# Side-chain swaps in a minibinder against an arginine repressor

The target was the arginine repressor of Nanchangia anserum.

Target sequence: MRPEYTERDAVDTPNTKAARQALIVQVISQCKVRSQAHLLELLAEHGISVTQATISRDLYELHATKLRMANGVPYYAFPQMQSTDAQAIKNTAIGALATWSADLLVSSVAKDNFLVLRTPAGGAQLFASTIDNARLDEVLGCVAGDDTILVICASDEAAATLNTSLLRLAMGEIDAID

Starting binder sequence: SEEAIVRTLKRRVRRLVRLAEETGDDNLAMRLLDQAEGVVDEYWEKYGSSEELRVQFSKVEAYLIVKRLQLFRKFDQ

Computed backbone of the complex, before any changes:
């Protein structure tokens, strides 16, 4: 029997995007990854050395989001991970709203207590679901077609305010939600 | 005051985002955005017991998500 020498086999672990992203999913599912720098360290332990820009893109493509425990400690998770922390759930919904506003919002028009949103073809159901999940007090509900969403607000002022907030989120302004 | 805390956080974050928007180096830009998220983490640690501040910190995190997406589009051009 050979001594305990661990010459690592020249394993044909593909250095591909698919293999890297599968490992990221595995690592995030198995431990609390607190930052992208922390993820880079964990990937390096598995023999994968990549840049910050690569990891940032991977996390976006995988739909990973940053959650926080009740004590404020951050960790990356996928949207379907269960959380009992009400603030973590709300932070995830706000993050999703910001993301999909930037990607899907073509136009936003307030009329009376209604807000009419336009999306690319096929995008309305996803965006409407994101609005519903945000649990905005001023929104009574919404109806989505293929590329159009009608948001029903509690008042004319609520519709105007939400209109402004969504446009600010889509443009990346810090004060988008007052 | 809580208003002053949020104003200071926004100023620090916007400074880092401006630097990220000015560089042509996608790795540096993403590192600067990760640093901005680190500033938000610092404020959560210091002030995260306040639910009103948590809402404001979450808005800053949403802003960083949108800015990262805008930078992805810039560097893909």
């Amino acid at each position: 029997m050979r001594p305990e020498y661990t010459e690592r086999d020249a394993v044909d672990t593909p250095n591909t995007k698919a293999a890297r992203q599968a490992l990221i999913v595995q690592v995030i599912s198995q431990c609390k990854v607190r930052s992208q720098a922390h993820l880079l360290e964990l990937l390096a332990e598995h023999g994968i050395s990549v840049t910050q820009a690569t990891i940032s893109r991977d996390l976006y493509e995988l739909h990973a989001t940053k959650l926080r425990m009740a004590n404020g400690v951050p960790y990356y998770a996928f949207p379907q991970m269960q959380s009992t922390d009400a603030q973590a759930i709300k932070n995830t919904a706000i993050g999703a709203l910001a993301t999909w506003s930037a990607d899907l919002l073509v136009s936003s028009v307030a009329k009376d207590n209604f807000l009419v949103l336009r999306t690319p073809a096929g995008g309305a159901q996803l965006f409407a679901s994101t609005i519903d999940n945000a649990r905005l007090d001023e929104v009574l509900g919404c109806v989505a077609g293929d590329d159009t969403i009608l948001v029903i607000c509690a008042s004319d002022e609520a519709a105007a305010t939400l209109n402004t907030s969504l446009l600010r989120l889509a443009m990346g302004e810090i004060d988008a939600i007052d | 005051s809580e208003e002053a805390i949020v104003r200071t956080l926004k100023r620090r974050v916007r400074r880092l985002v401006r630097l990220a928007e000015e560089t042509g180096d996608d790795n540096l830009a993403m590192r600067l955005l990760d640093q901005a998220e680190g500033v938000v983490d610092e404020y959560w640690e210091k002030y995260g017991s306040s639910e009103e501040l948590r809402v404001q910190f979450s808005k800053v995190e949403a802003y960083l998500i949108v800015k990262r997406l805008q930078l992805f589009r810039k560097f893909d051009q």

None of these binders was made or assayed; all structures and binding effects are predictions.

Step 1. The first swap was Trp44 to Leu in the binder's second helix, where the indole ring lay against target Arg68. The variant was predicted to bind more weakly, and the starting design remained the reference. Leucine still reached that arginine, but the binder shifted and its contacts near the target's C-terminal end rearranged. The broad ring may have helped set the binder's orientation.

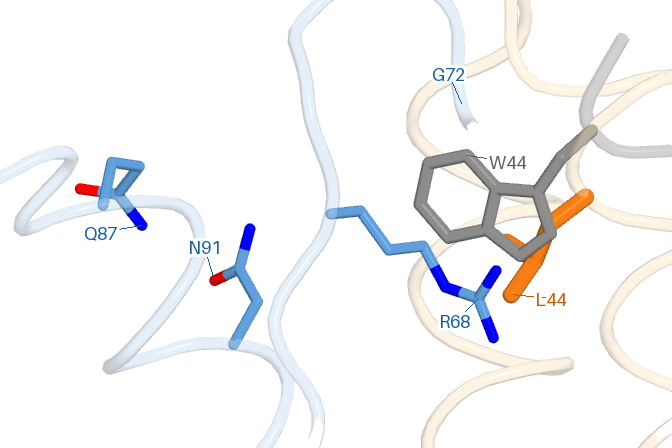
Trp44 to Leu near target Arg68 and Gly72, with the old side chain in gray, the new one in orange and target residues in blue. Throughout, dashed lines are the polar contacts of just the one model drawn; a bond that most other predictions lack is treated as absent in the text.

Step 2. In the binder's third helix, Ile65 to Asn replaced a side chain resting on target Gly95 and Thr99. Predicted binding was far weaker, and the swap was dropped. No reliable bound arrangement emerged. A polar amide probably suited this close-packed helical surface poorly, since burying it costs hydrogen bonds to water.

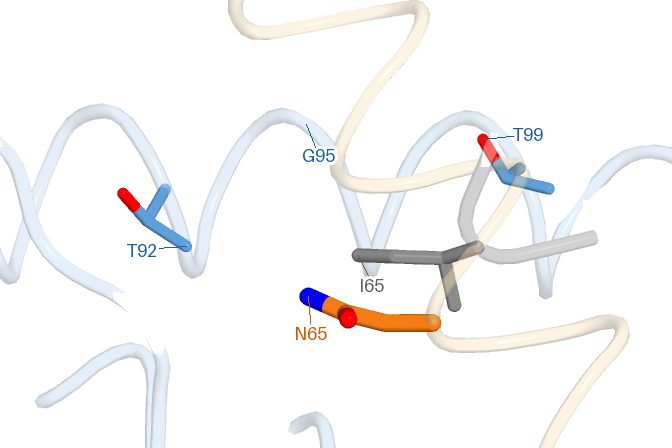
Ile65 to Asn beside target Thr92, Gly95 and Thr99.

Step 3. Lys10 to Asn altered a residue in the binder's first helix that lay along target Ile174 and formed a salt bridge with target Asp175. This design was expected to bind more weakly than the reference. Asparagine only grazed Ile174, apparently lacking both the reach and the charge for lysine's two roles.

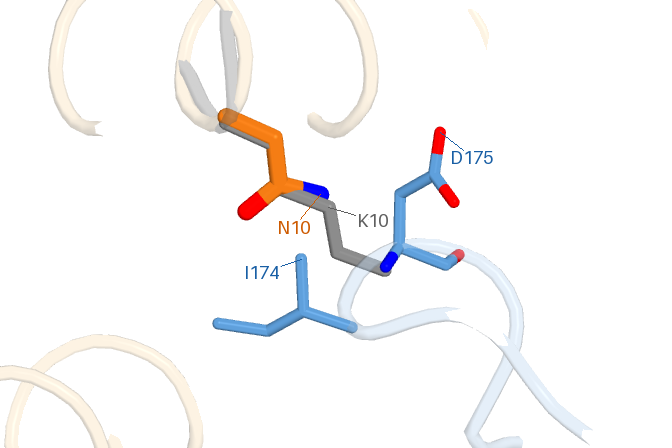
Lys10 to Asn near target Ile174 and Asp175, with the old binder overlaid on the new pose.

Step 4. Asp26 to Phe changed a second-helix binder residue that touched target Ala53. The variant was predicted to bind far more weakly. It could not be placed on the target with confidence, so the cause was uncertain, but a bulky, uncharged ring may have fitted badly near the positive target Arg57.

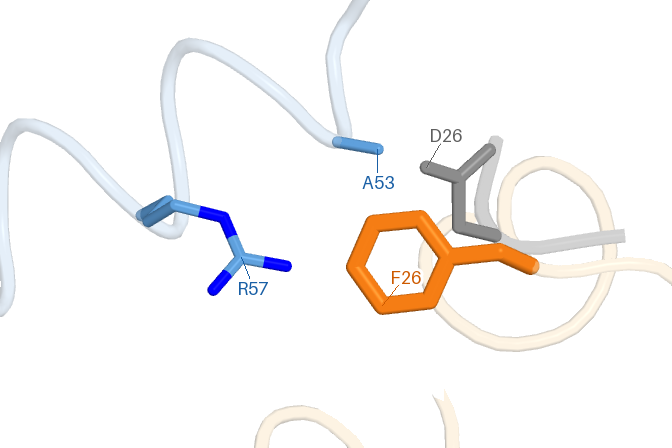
Asp26 to Phe beside target Ala53 and Arg57.

Step 5. Three binder swaps came together: Ile65 to Val, Arg68 to Lys and Asp76 to Ser. The old residues had, respectively, rested on target Gly95 and Thr99, hydrogen-bonded to target Ser56 and paired with target Arg57. Modelled binding weakened, so none was kept. In a shifted pose, valine only brushed target Trp100, lysine skimmed target Gln36 and Ser56, and serine found no steady partner. Any of these shorter side chains could have been responsible.

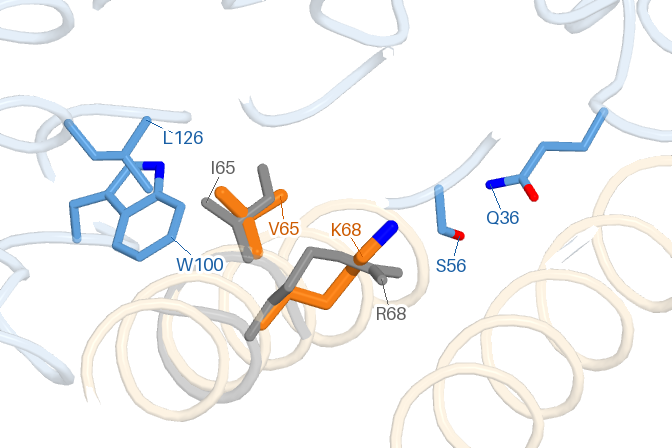
Ile65 to Val and Arg68 to Lys near target Gln36, Ser56 and Trp100, with the old binder overlaid on the new pose.

Step 6. This step combined Asn27 to Tyr, Met30 to Ser and Ile65 to Pro in the binder. Asn27 had hydrogen-bonded to target Thr51 and the Ala53 backbone, Met30 had covered target Gln52, Ala53 and Ser56, and Ile65 had met target Gly95 and Thr99. The combination was computed to bind far more weakly and gave no trustworthy complex. Proline may have disrupted the third helix, though its effect could not be separated from the others.

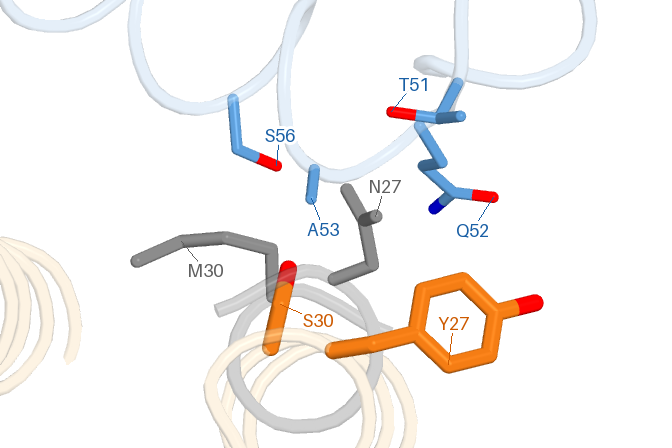
Met30 to Ser and Asn27 to Tyr beside target Thr51, Gln52, Ala53 and Ser56.

Step 7. Met30 to Trp enlarged the binder side chain lying across target Gln52, Ala53 and Ser56. The prediction was for weaker binding. Tryptophan settled on target Ser56, Arg57 and Tyr60, the patch used by binder Phe72, which lost its Ser56 contact and its backbone hydrogen bond to Arg57. The two aromatic side chains seemed to compete for one surface.

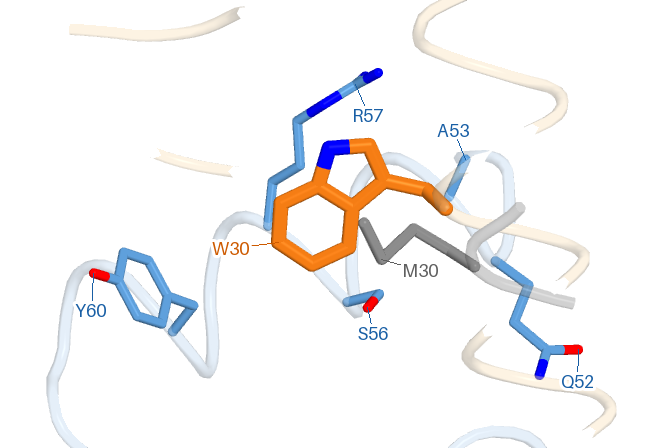
Met30 to Trp among target Gln52, Ala53, Ser56, Arg57 and Tyr60.

Step 8. Phe72 to Trp changed the third-helix binder ring that covered target Ser56, Arg57 and Tyr60. This variant was predicted to bind more weakly. Tryptophan touched the same residues, but the backbone hydrogen bond to Arg57 disappeared, as did the contact between binder Tyr63 and target Glu173. The extra bulk may have disturbed the seating of the helix.

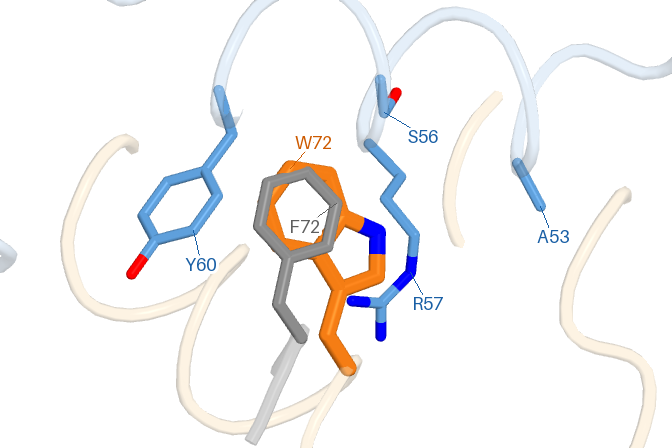
Phe72 to Trp beside target Ser56, Arg57 and Tyr60.

Step 9. The binder received Arg14 to Val, Glu37 to Trp and Phe72 to Val. Arg14 had leaned on target Ile174, Glu37 had formed a salt bridge with target Lys66, and Phe72 had covered target Ser56, Arg57 and Tyr60. Predicted binding fell below that of the reference. Val14 scarcely reached Ile174, Trp37 touched Lys66 without pairing its charge, and Val72 kept its neighbors but lost the backbone hydrogen bond. These losses plausibly outweighed a new salt bridge between binder Asp26 and target Arg57.

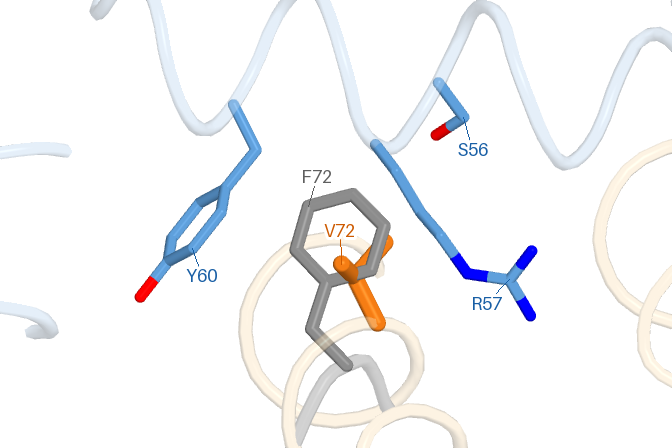
Phe72 to Val beside target Ser56, Arg57 and Tyr60.

Step 10. Asp41 to Ser replaced a second-helix binder carboxylate that bridged Lys66 and Arg68 on a target strand. The design was expected to bind more weakly, leaving the starting sequence as the reference. Serine hydrogen-bonded to target Arg68 and touched target Pro74, and the pose moved. A neutral hydroxyl was probably a poor substitute for an acid between two positive charges.

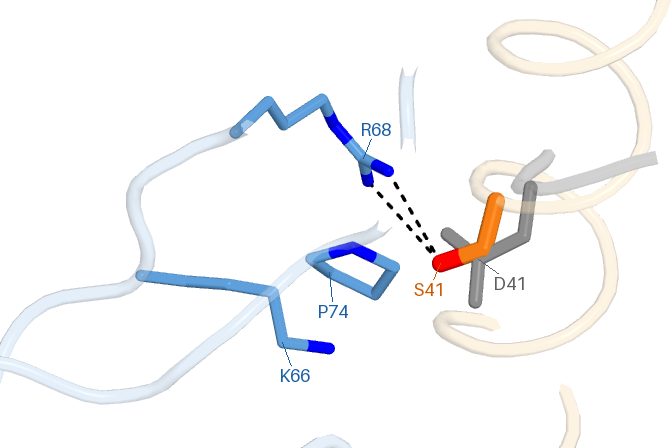
Asp41 to Ser near target Lys66, Arg68 and Pro74.

Step 11. Arg54 to Gln changed a third-helix binder residue that had only glancing contact with target Gln87. The variant was predicted to bind more tightly and became the reference. Glutamine formed a hydrogen bond with target Asn91, although binder Phe72 lost its backbone bond to target Arg57. The shorter amide, able to both donate and accept hydrogen bonds, likely matched this neutral polar patch better.

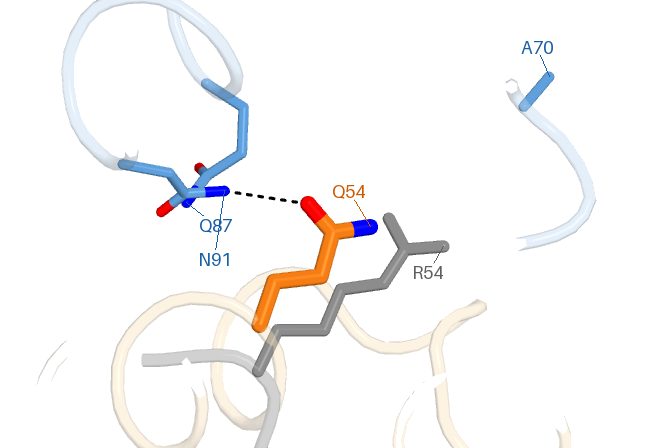
Arg54 to Gln near target Gln87 and Asn91.

Step 12. Met30 to Leu exchanged the binder side chain on target Gln52, Ala53 and Ser56 for one of similar size. Computed binding was far weaker, so methionine stayed. With no dependable pose, contacts could not explain the result. Taken with the tryptophan variant, it suggested that this site needed a flexible, unbranched chain more than hydrophobicity alone.

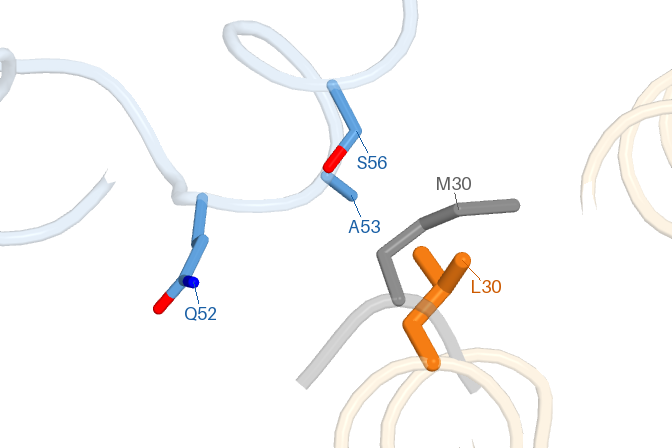
Met30 to Leu beside target Gln52, Ala53 and Ser56.

Step 13. Asp26 to Glu, Glu45 to Ile and Leu69 to Ile were made together in the binder. Asp26 had touched target Ala53, Glu45 had no stable partner, and Leu69 had rested on target Tyr60 and Thr99. This design was predicted to bind far more tightly, and all three swaps entered the reference. Glu26 kept Ala53 and added a salt bridge to target Arg57, Ile45 met the target loop at Gly72 and Val73, and Ile69 extended its packing to target Ala102. Binder Phe72 also regained its backbone hydrogen bond. A longer-reaching acid and added nonpolar contact may both have helped, but no swap was tried alone.

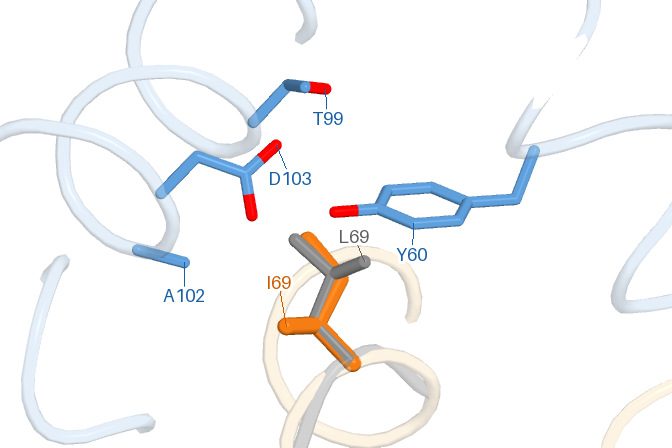
Leu69 to Ile among target Tyr60, Thr99, Ala102 and Asp103.

Step 14. Asn27 to Asp put a charge on the binder residue that hydrogen-bonded to target Thr51 and the Ala53 backbone. Predicted binding was about the same, and the reference kept asparagine. Aspartate bonded to the backbone of target Gln52 and Ala53 at the start of a helix, where acids often sit well. That gain apparently balanced the loss of Thr51.

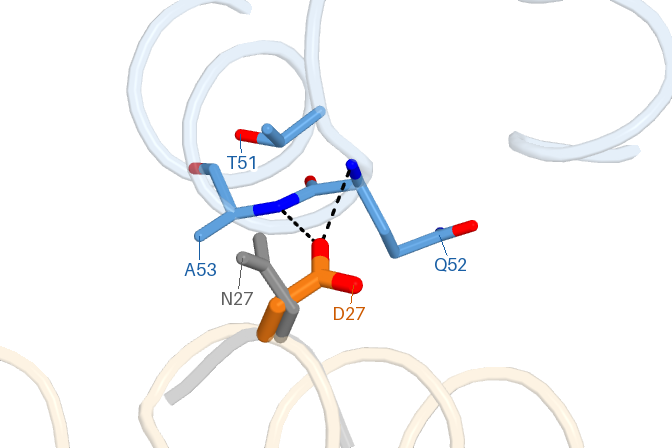
Asn27 to Asp beside target Thr51, Gln52 and Ala53.

Step 15. Asn27 to Asp, facing target Thr51 and Ala53, was next joined by Gln70 to His and Arg73 to Lys. Binder Gln70 had bonded to the backbone of target Met171, while binder Arg73 had engaged the target's Ala102 backbone and Asp103 carboxylate. The variant was expected to bind about as tightly as the reference and was not adopted. Asp27 behaved as before, His70 bonded to the target's Ala170 backbone while touching Met171, and Lys73 kept the backbone bond without the salt bridge. The swaps may have been individually mild or may have offset one another.

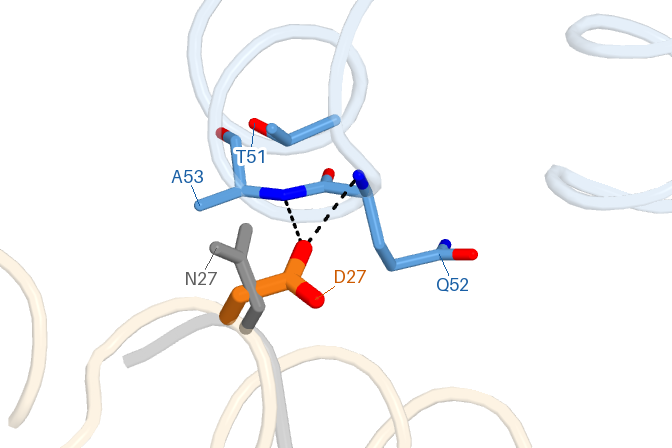
Asn27 to Asp in the combined variant, with target Thr51, Gln52 and Ala53.

Step 16. Leu28 to Glu changed a second-helix binder residue with no lasting target contact. The design was predicted to bind more weakly and was set aside. Glutamate found no target partner either, but binder Arg31 lost target Gln52 and binder Glu51 lost target Gln87. The effect was presumably indirect, perhaps through disturbed packing within the binder.

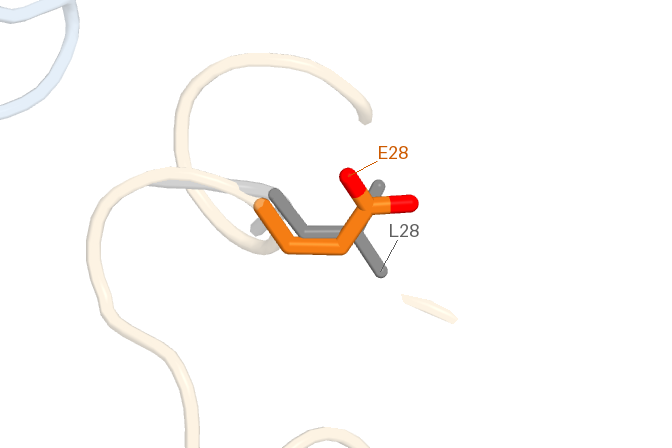
Leu28 to Glu, with no target residue near enough to be drawn.

The best design came from step 13 and carried Asp26 to Glu, Glu45 to Ile, Arg54 to Gln and Leu69 to Ile. It was predicted to bind far more tightly than the starting binder, with a confidently modelled interface.

Final binder sequence: SEEAIVRTLKRRVRRLVRLAEETGDENLAMRLLDQAEGVVDEYWIKYGSSEELQVQFSKVEAYLIVKRIQLFRKFDQ

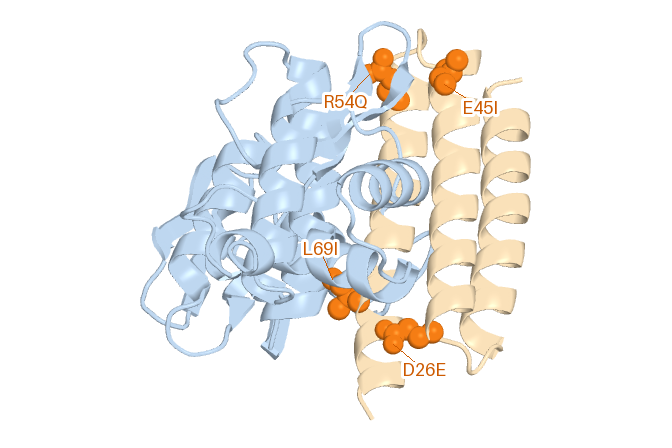
The final complex, with the target in pale blue, the binder in pale orange and the changed side chains as orange spheres.

The predictions favored a binder whose second and third helices carried most of the interface and matched the target's charges. That meant acids at binder positions 37 and 41 facing target Lys66 and Arg68, acids at binder positions 26 and 76 facing target Arg57, and, from the first helix, binder Lys10 facing target Asp175. Glutamine suited binder position 54, while position 27 accepted asparagine or aspartate.

For packing, they favored the binder's flexible Met30, aromatic Trp44 and Phe72, and nonpolar Ile65, with Ile45 and Ile69 supported only in combination with Glu26. They argued against large rings at binder positions 26 and 30, leucine at 30, tryptophan at 72, a polar side chain at 65, short neutral residues at 10 and 41, and an acid in place of Leu28, even though that residue made no steady contact with the target.